The binder covered a surface of peptidyl-tRNA hydrolase from Bacillales made of two helical stretches, neighbouring strands and the loops beside them, where hydrophobic side chains lay among polar and charged ones. The starting design was a helical minibinder of 84 residues.

Target sequence: MEKKDEIVQYFVVNKELEMSAPKLAAQIAHVATIMTLKYQNEEDFQKWINGSQTKILLGGKETQLNKLIEQGFDFIIDEGRTEIPKNSLTVVGLKPMLKSEAQQYIKRLRLYR

Starting binder sequence: SNKRLARVLARHILSDLDEMVSALEAGKDKTARFAVAATRARNAAALLKKVGDKEYIDIARKAFEEATKRFDNKDLREILRILQ

Predicted starting complex, target first:
Amino acid sequence: MEKKDEIVQYFVVNKELEMSAPKLAAQIAHVATIMTLKYQNEEDFQKWINGSQTKILLGGKETQLNKLIEQGFDFIIDEGRTEIPKNSLTVVGLKPMLKSEAQQYIKRLRLYR
Amino acid sequence: SNKRLARVLARHILSDLDEMVSALEAGKDKTARFAVAATRARNAAALLKKVGDKEYIDIARKAFEEATKRFDNKDLREILRILQ
Repeated sequence: MEKKDEIVQYFVVNKELEMSAPKLAAQIAHVATIMTLKYQNEEDFQKWINGSQTKILLGGKETQLNKLIEQGFDFIIDEGRTEIPKNSLTVVGLKPMLKSEAQQYIKRLRLYR
Repeated sequence: SNKRLARVLARHILSDLDEMVSALEAGKDKTARFAVAATRARNAAALLKKVGDKEYIDIARKAFEEATKRFDNKDLREILRILQ
């Protein structure tokens, strides 16, 4: 194991939406649930789930989220019950992978505030 | 136009539908695997409708119409309603 590189799970939150903390938390939990069930048999997932389980939230514009979706990453559409427009694209989740590997997808994004 | 995004979404929806149908044929629609496929298909259908590409929406809708004729399943019906 290289000591500087670790397996992490990045989430990219649509920073163009005004989500309350509780709403954002629910969106993250939802995408994380789908991803856990989808990726549970992958080697990187197993290393991650048995290790730190580090999750990192980044912010992105909707166009940046769309590009990640084109790469095949999972996402949540909010049905619009509160606060934000119906059928809002709220979050894209990257599967657990090395931080170095993730850079090709997220290097231009900053931490979500 | 977001034609590329619509095409990717339709491809994902059809792949998820294939998985749902395979599970229904085997009597395995009460599994986590089925639930994940259904959730992904629902999210992709909702985003595809937001994108609004009629060609790809019609492709996905027709596939779900055929599946609902074969199986009485609430998840198939919900996704079909989104694609209307």

Binder helix 1 rested on target N66, I69, E70 and F75. Helix 2 ran from target I34, L37 and K38 across F75 and I77 to E62 and N87. All structures and binding outcomes here were predicted by computation, with no measurement behind them. A script chose the edits, and each trial was built on and compared with the best design so far, called the baseline.

## Trial 1: R40P and L47Y

Both edits fell in helix 2. Binder R40 had pressed against the similarly charged target K38, and binder L47 against target F75 and I77. Together, the edits likely made a tighter binder than the baseline, according to the prediction, and both were kept.

P40 rested on target I34. Y47 hydrogen-bonded to target E62 and N66 and packed against N66, I69, I77 and L89, while binder K50 lost its salt bridge to target E62. Relief of charge repulsion and the longer reach of tyrosine were both plausible causes, and the trial did not separate them.

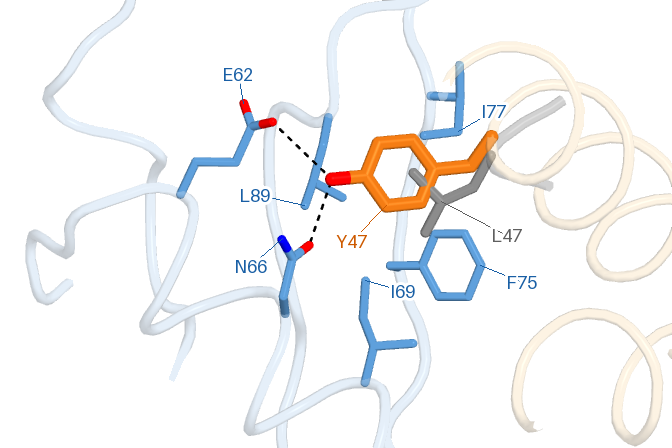
L47Y, with the old side chain in gray, the new one in orange, and target E62, N66, I69, F75, I77 and L89 in blue. These views use one predicted model apiece and draw its polar contacts as dashes; some don't hold up in repeat predictions, and the text doesn't count them.

## Trial 2: A46G, Y47H and K50I

In helix 2, A46 had grazed target I77 and N87, Y47 had bonded to target E62 and N66, and K50 had bonded to the backbone of target N87. Predicted engagement of the target by this variant waned sharply, and it was dropped.

The binder could not be placed reliably, so there were no contacts to read. Glycine may have loosened the helix while the other edits removed polar contacts, but no single edit could be blamed.

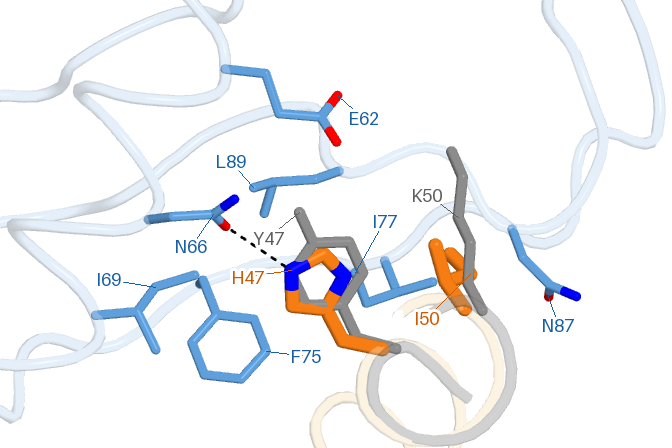
Y47H and K50I near target E62, N66, I77 and N87.

## Trial 3: R42Q

Binder R42, in helix 2, had formed a salt bridge with target E79. The model said R42Q left the strength of the interface about intact, and the baseline stood.

Q42 found no lasting partner. The bridge apparently contributed little, as often happens when water competes for a charge pair.

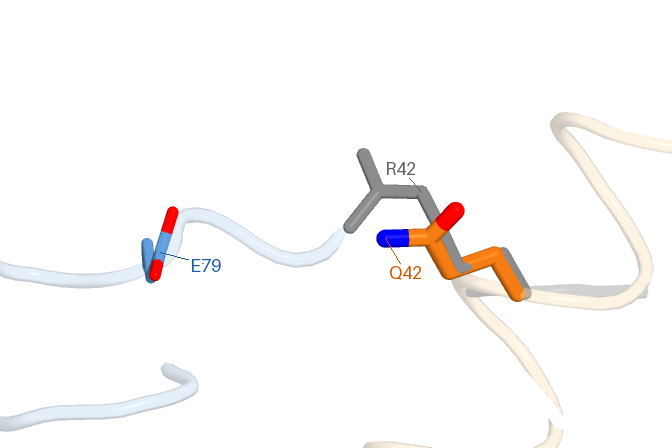
R42Q beside target E79.

## Trial 4: Y47Q

Binder Y47 had combined hydrogen bonds to target E62 and N66 with packing against N66, I69, I77 and L89. Swapped into the baseline, Y47Q greatly impaired predicted binding, so tyrosine stayed.

Q47 still bonded to target N66 and touched I77, but lost E62, I69 and L89. Binder K50 regained its salt bridge to target E62 without making up the difference. The ring probably mattered both for covering hydrophobic surface and for positioning the hydroxyl.

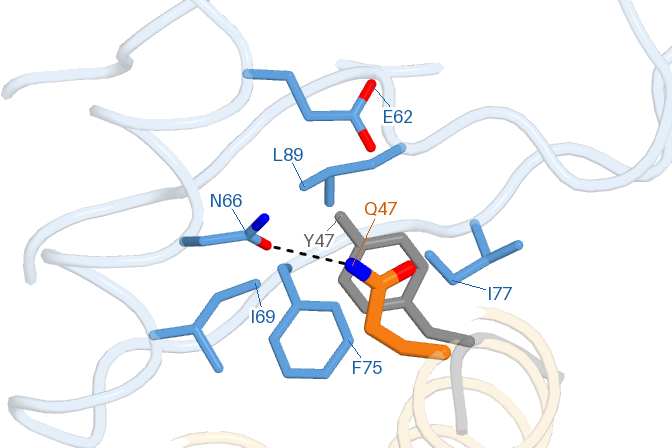
Y47Q among target E62, N66, I69, F75, I77 and L89.

## Trial 5: V8Y, L9F and N43L

In helix 1, V8 had leaned on target E70 and L9 on target F75. In helix 2, N43 had lain against target I77. The edits were predicted to make a much looser binder than the baseline and were discarded.

No dependable arrangement of the complex emerged. The larger rings may have crowded the interface, and a leucine side chain could not hydrogen-bond to the target strand as asparagine could, but these effects were not separable.

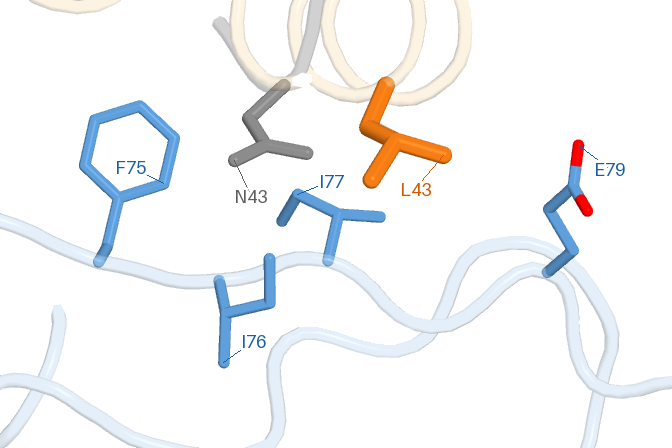
N43L with target F75, I76, I77 and E79.

## Trial 6: H12Q

Binder H12, in helix 1, had made no persistent contact with the target. Computed engagement by the H12Q variant intensified, and it became the baseline.

Q12 only brushed target F75. That slight contact did not explain the gain.

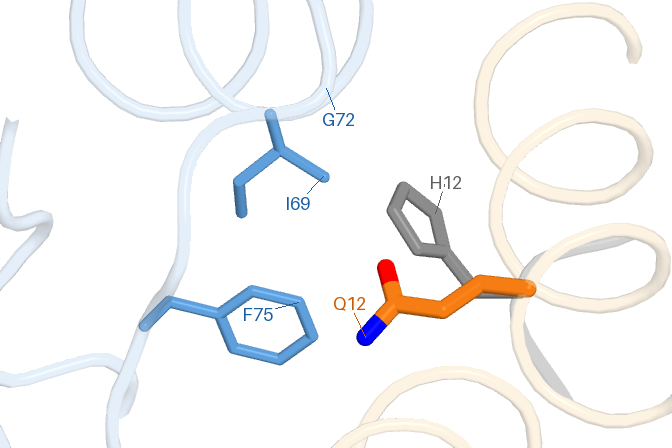
H12Q near target I69, G72 and F75.

## Trial 7: Q12N and Q84N

Binder Q12 had skimmed target F75, while Q84, at the binder's C terminus, had no regular partner. The model said these edits left the interface about as strong as before, and neither was kept.

Neither asparagine held a contact with the target. This suggested that the light touch on F75 was not itself the source of the previous gain.

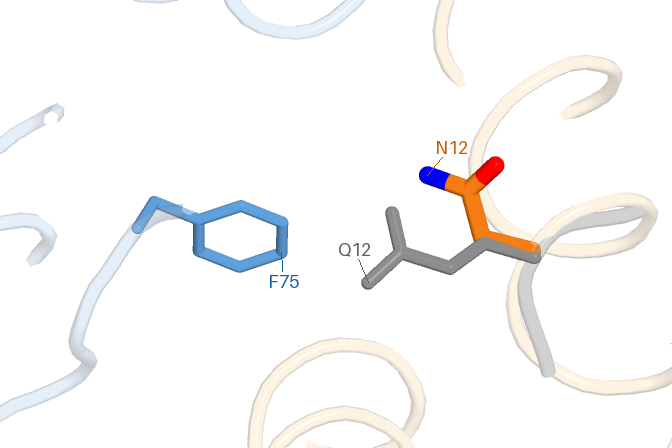
Q12N beside target F75.

## Trial 8: R4K

Binder R4, early in helix 1, had packed against target E70 and formed a salt bridge with it. Placed in the baseline, R4K did not appreciably alter predicted binding, and arginine remained.

K4 kept the packing without the bridge, so the ion pair seemed dispensable when a long, positive side chain was still present.

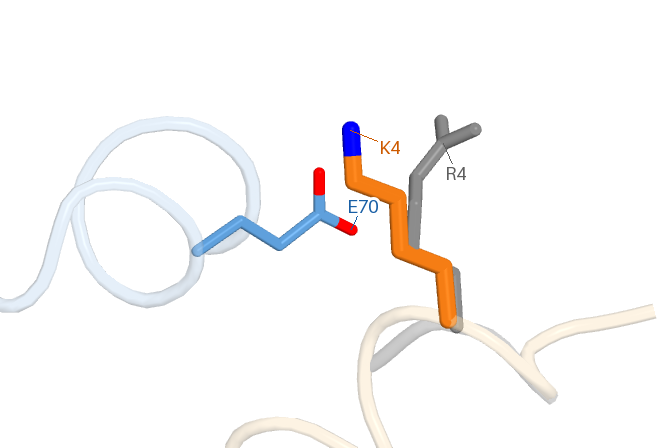
R4K beside target E70.

## Trial 9: A44W

Binder A44, in helix 2, had only just reached target F75. By the prediction, A44W likely made a far looser binder, and it was rejected.

W44 packed against target I69 and F75, and binder Y47 also gained contact with F75. However, binder N43 lost its hydrogen bond to the backbone of that target residue. The bulky indole probably wedged helix 2 out of its close fit, costing more than the added packing returned.

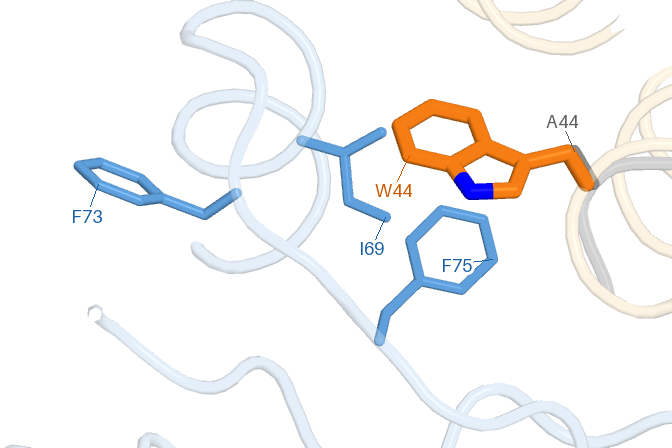
A44W with target I69, F73 and F75.

## Trial 10: P40D

Binder P40 had sat against target I34. Modelled engagement of the target intensified with P40D, and the edit was carried forward.

D40 formed a salt bridge with target K38, although it also lay near the negative target D74. Binder V36 picked up the contact with target I34. The gain may have come from giving K38 a polar partner, from removing a proline within a helix, or from both.

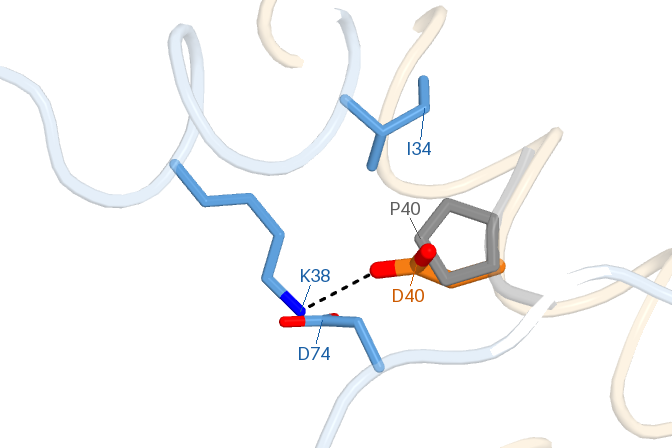
P40D among target I34, K38 and D74.

## Trial 11: K50R

In this baseline, binder K50 had made only glancing contact with target E62, N87, S88 and L89. The model said K50R left the strength of the interface essentially unchanged, so lysine stayed.

R50 formed a salt bridge with target E62 and a hydrogen bond to the backbone of N87. The cost of ordering and desolvating a long side chain may have offset those bonds.

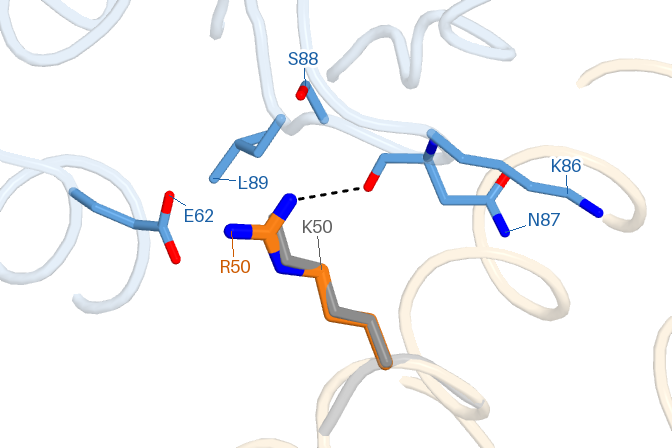
K50R with target E62, K86, N87, S88 and L89.

## Trial 12: D40Q

Binder D40 had paired with target K38 while sitting close to the like charge of target D74. Swapped into the baseline, D40Q made no clear difference to computed binding and was not adopted.

Q40 hydrogen-bonded to K38 and packed against it. A negative charge was therefore apparently unnecessary, perhaps because the neutral amide gave up the repulsion along with the salt bridge.

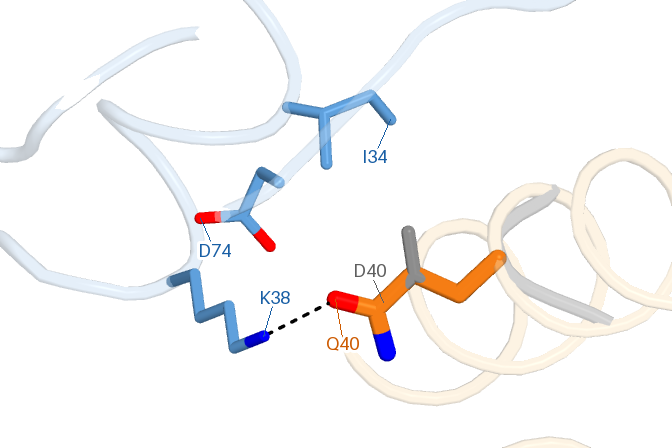
D40Q among target I34, K38 and D74.

## Trial 13: A32P and D53A

Binder A32, early in helix 2, had touched target L37, and binder D53, in a loop, had no stable target contact. The edits were predicted to make the binder neither tighter nor looser, and the baseline stood.

P32 still touched L37, and A53 gained no partner. Proline was probably tolerated because the first turn of a helix has little need for backbone amide hydrogens.

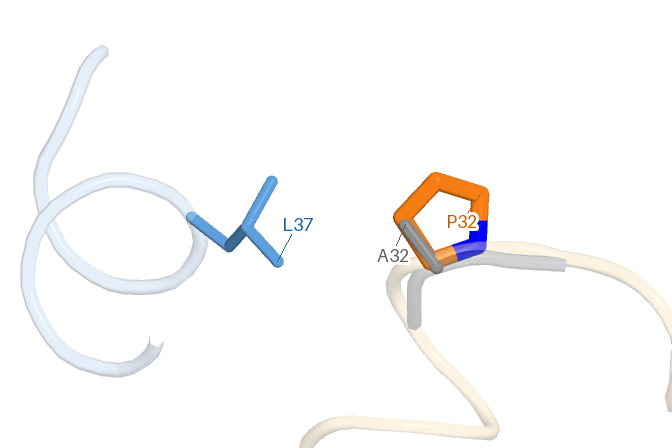
A32P beside target L37.

## Trial 14: A46T

Binder A46 had rested on target I77. Predicted engagement by the A46T variant persisted about unchanged, and alanine was retained.

T46 reached target N87 as well as I77, and binder K50 gained a hydrogen bond to the N87 backbone. There seemed to be room for a slightly larger residue, though threonine's lower helix preference may have cancelled any benefit.

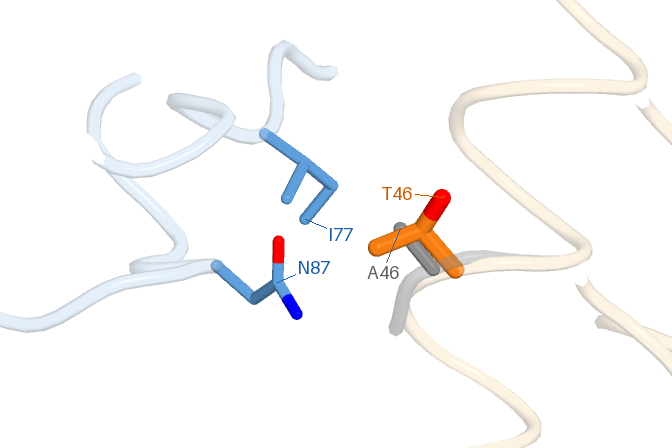
A46T with target I77 and N87.

## Trial 15: L5N

Binder L5, in helix 1, had nestled against target N66 and I69. The model said L5N severely weakened the interface, so leucine stayed.

N5 scarcely reached target N66, I69 and E70, and binder V36 lost its contact with target I34. The polar amide was probably a poor cover for hydrophobic I69, and the distant loss hinted that the whole binder had shifted.

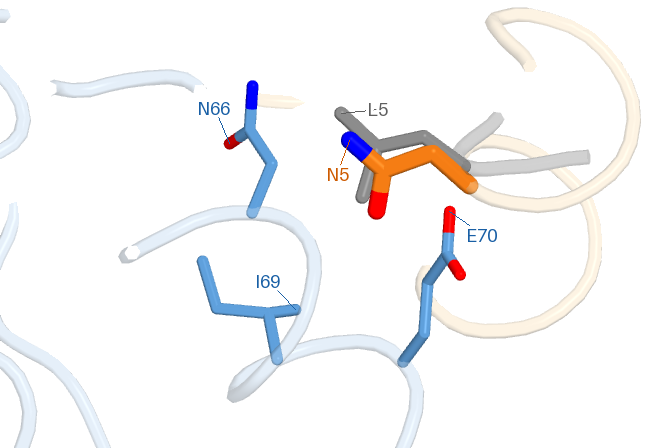
L5N near target N66, I69 and E70.

## Trial 16: K28Q and T39S

Binder K28, in a loop, had no sustained target contact, while T39 in helix 2 had packed against target I34. Introduced into the baseline, the pair did not noticeably alter expected binding and was set aside.

Q28 remained without a partner, and S39 only grazed target H30 and I34. The packing supplied by the threonine methyl group appeared to be minor.

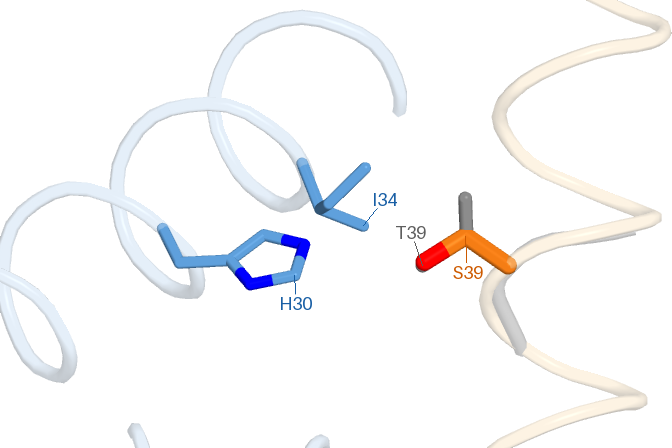
T39S with target H30 and I34.

## Trial 17: A10F, I13T and E78R

Binder A10 and I13 in helix 1 and E78 in helix 4 had all lacked steady target contacts in the baseline. Together, the edits likely made a tighter binder, as computed, and all were carried forward.

R78 formed a salt bridge with target E79, whereas F10 and T13 stayed off the interface. Binder K50 also settled against target N87 and bonded to its backbone. Charge reversal was the most direct explanation, since binder E78 had lain near target E79 in the starting design. Still, it was not tested alone, and the helix 1 edits could have acted through the binder's fold.

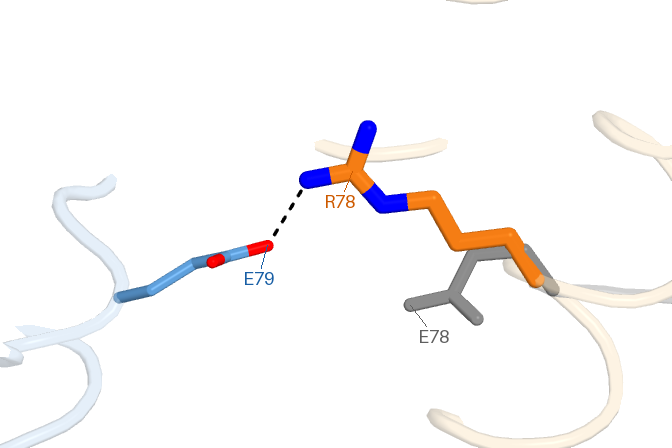
E78R beside target E79.

## Trial 18: Y47H and K50I

Binder Y47 had bonded to target E62 and N66 and packed against N66, I69, F75, I77 and L89. Binder K50 had lain on target N87 and bonded to its backbone. Predicted engagement by this variant waned, and the baseline was kept.

H47 retained the N66 bond and the packing with F75, I77 and L89, but lost E62 and I69. I50 touched N87 without a hydrogen bond, and binder R4 lost its salt bridge to target E70. Either edit could have caused the decline. It was milder than in trial 2, which included A46G, but the baselines differed, so the glycine's share remained uncertain.

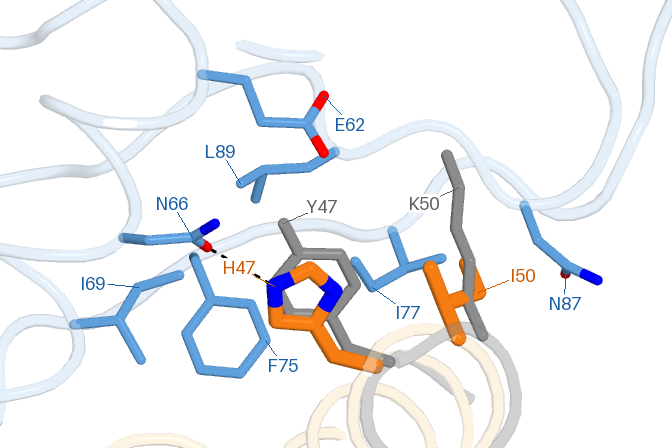
Y47H and K50I among target E62, N66, I69, F75, I77, N87 and L89.

## Trial 19: K50R

This time, binder K50 had begun packed against target N87 and bonded to its backbone. The model said K50R left the interface about equally strong, and lysine was retained.

R50 kept the backbone bond and added a salt bridge to target E62. As in trial 11, that bridge seemed to bring no net benefit.

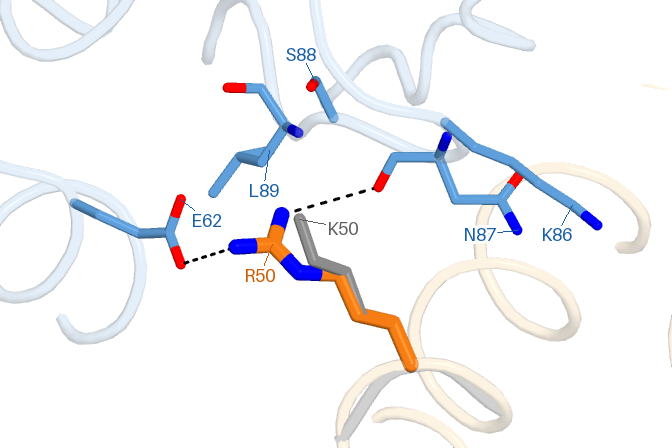
K50R near target E62, K86, N87, S88 and L89.

## The final design

The best design was the baseline from trial 17, carrying A10F, H12Q, I13T, R40D (by way of proline), L47Y and E78R. It was predicted to bind far better than the starting design, and its interface was modelled with confidence.

Final binder sequence: SNKRLARVLFRQTLSDLDEMVSALEAGKDKTARFAVAATDARNAAAYLKKVGDKEYIDIARKAFEEATKRFDNKDLRRILRILQ

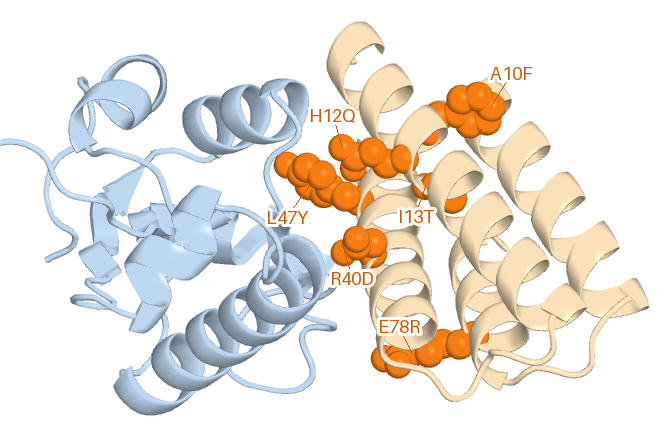
The whole final complex, with the target in pale blue, the binder in pale orange, and side chains that differ from the start as orange spheres.

## What the predictions favoured

The predictions favoured a binder that covered the target's hydrophobic I69, F75, I77 and L89 while bonding to the polar groups around them. The clearest needs were at binder positions 47 and 5. Tyrosine at 47 laid its ring on that patch and reached target E62 and N66, and hydrophobic leucine at 5 covered target I69. Small A44 appeared to leave room for binder N43 to bond to the backbone of target F75 and I77, though N43 was never edited alone.

Around this centre, the preferred designs offered target K38 a polar partner at binder position 40, with aspartate and glutamine serving about equally. They also placed arginine at 78 opposite target E79, an edit supported only as part of a group. Glutamine at 12 was favoured over histidine for reasons the contacts did not reveal. Salt bridges from binder positions 4, 42 and 50 made little predicted difference, and modest changes at 32, 39 and 46 were tolerated.

The predictions argued against glutamine at 47, asparagine at 5 and a bulky ring at 44. They also disfavoured Y47H combined with K50I, and larger aromatics at 8 and 9 combined with leucine at 43. Added contacts alone did not ensure better predicted binding, least of all when they disturbed the fit along the target strand.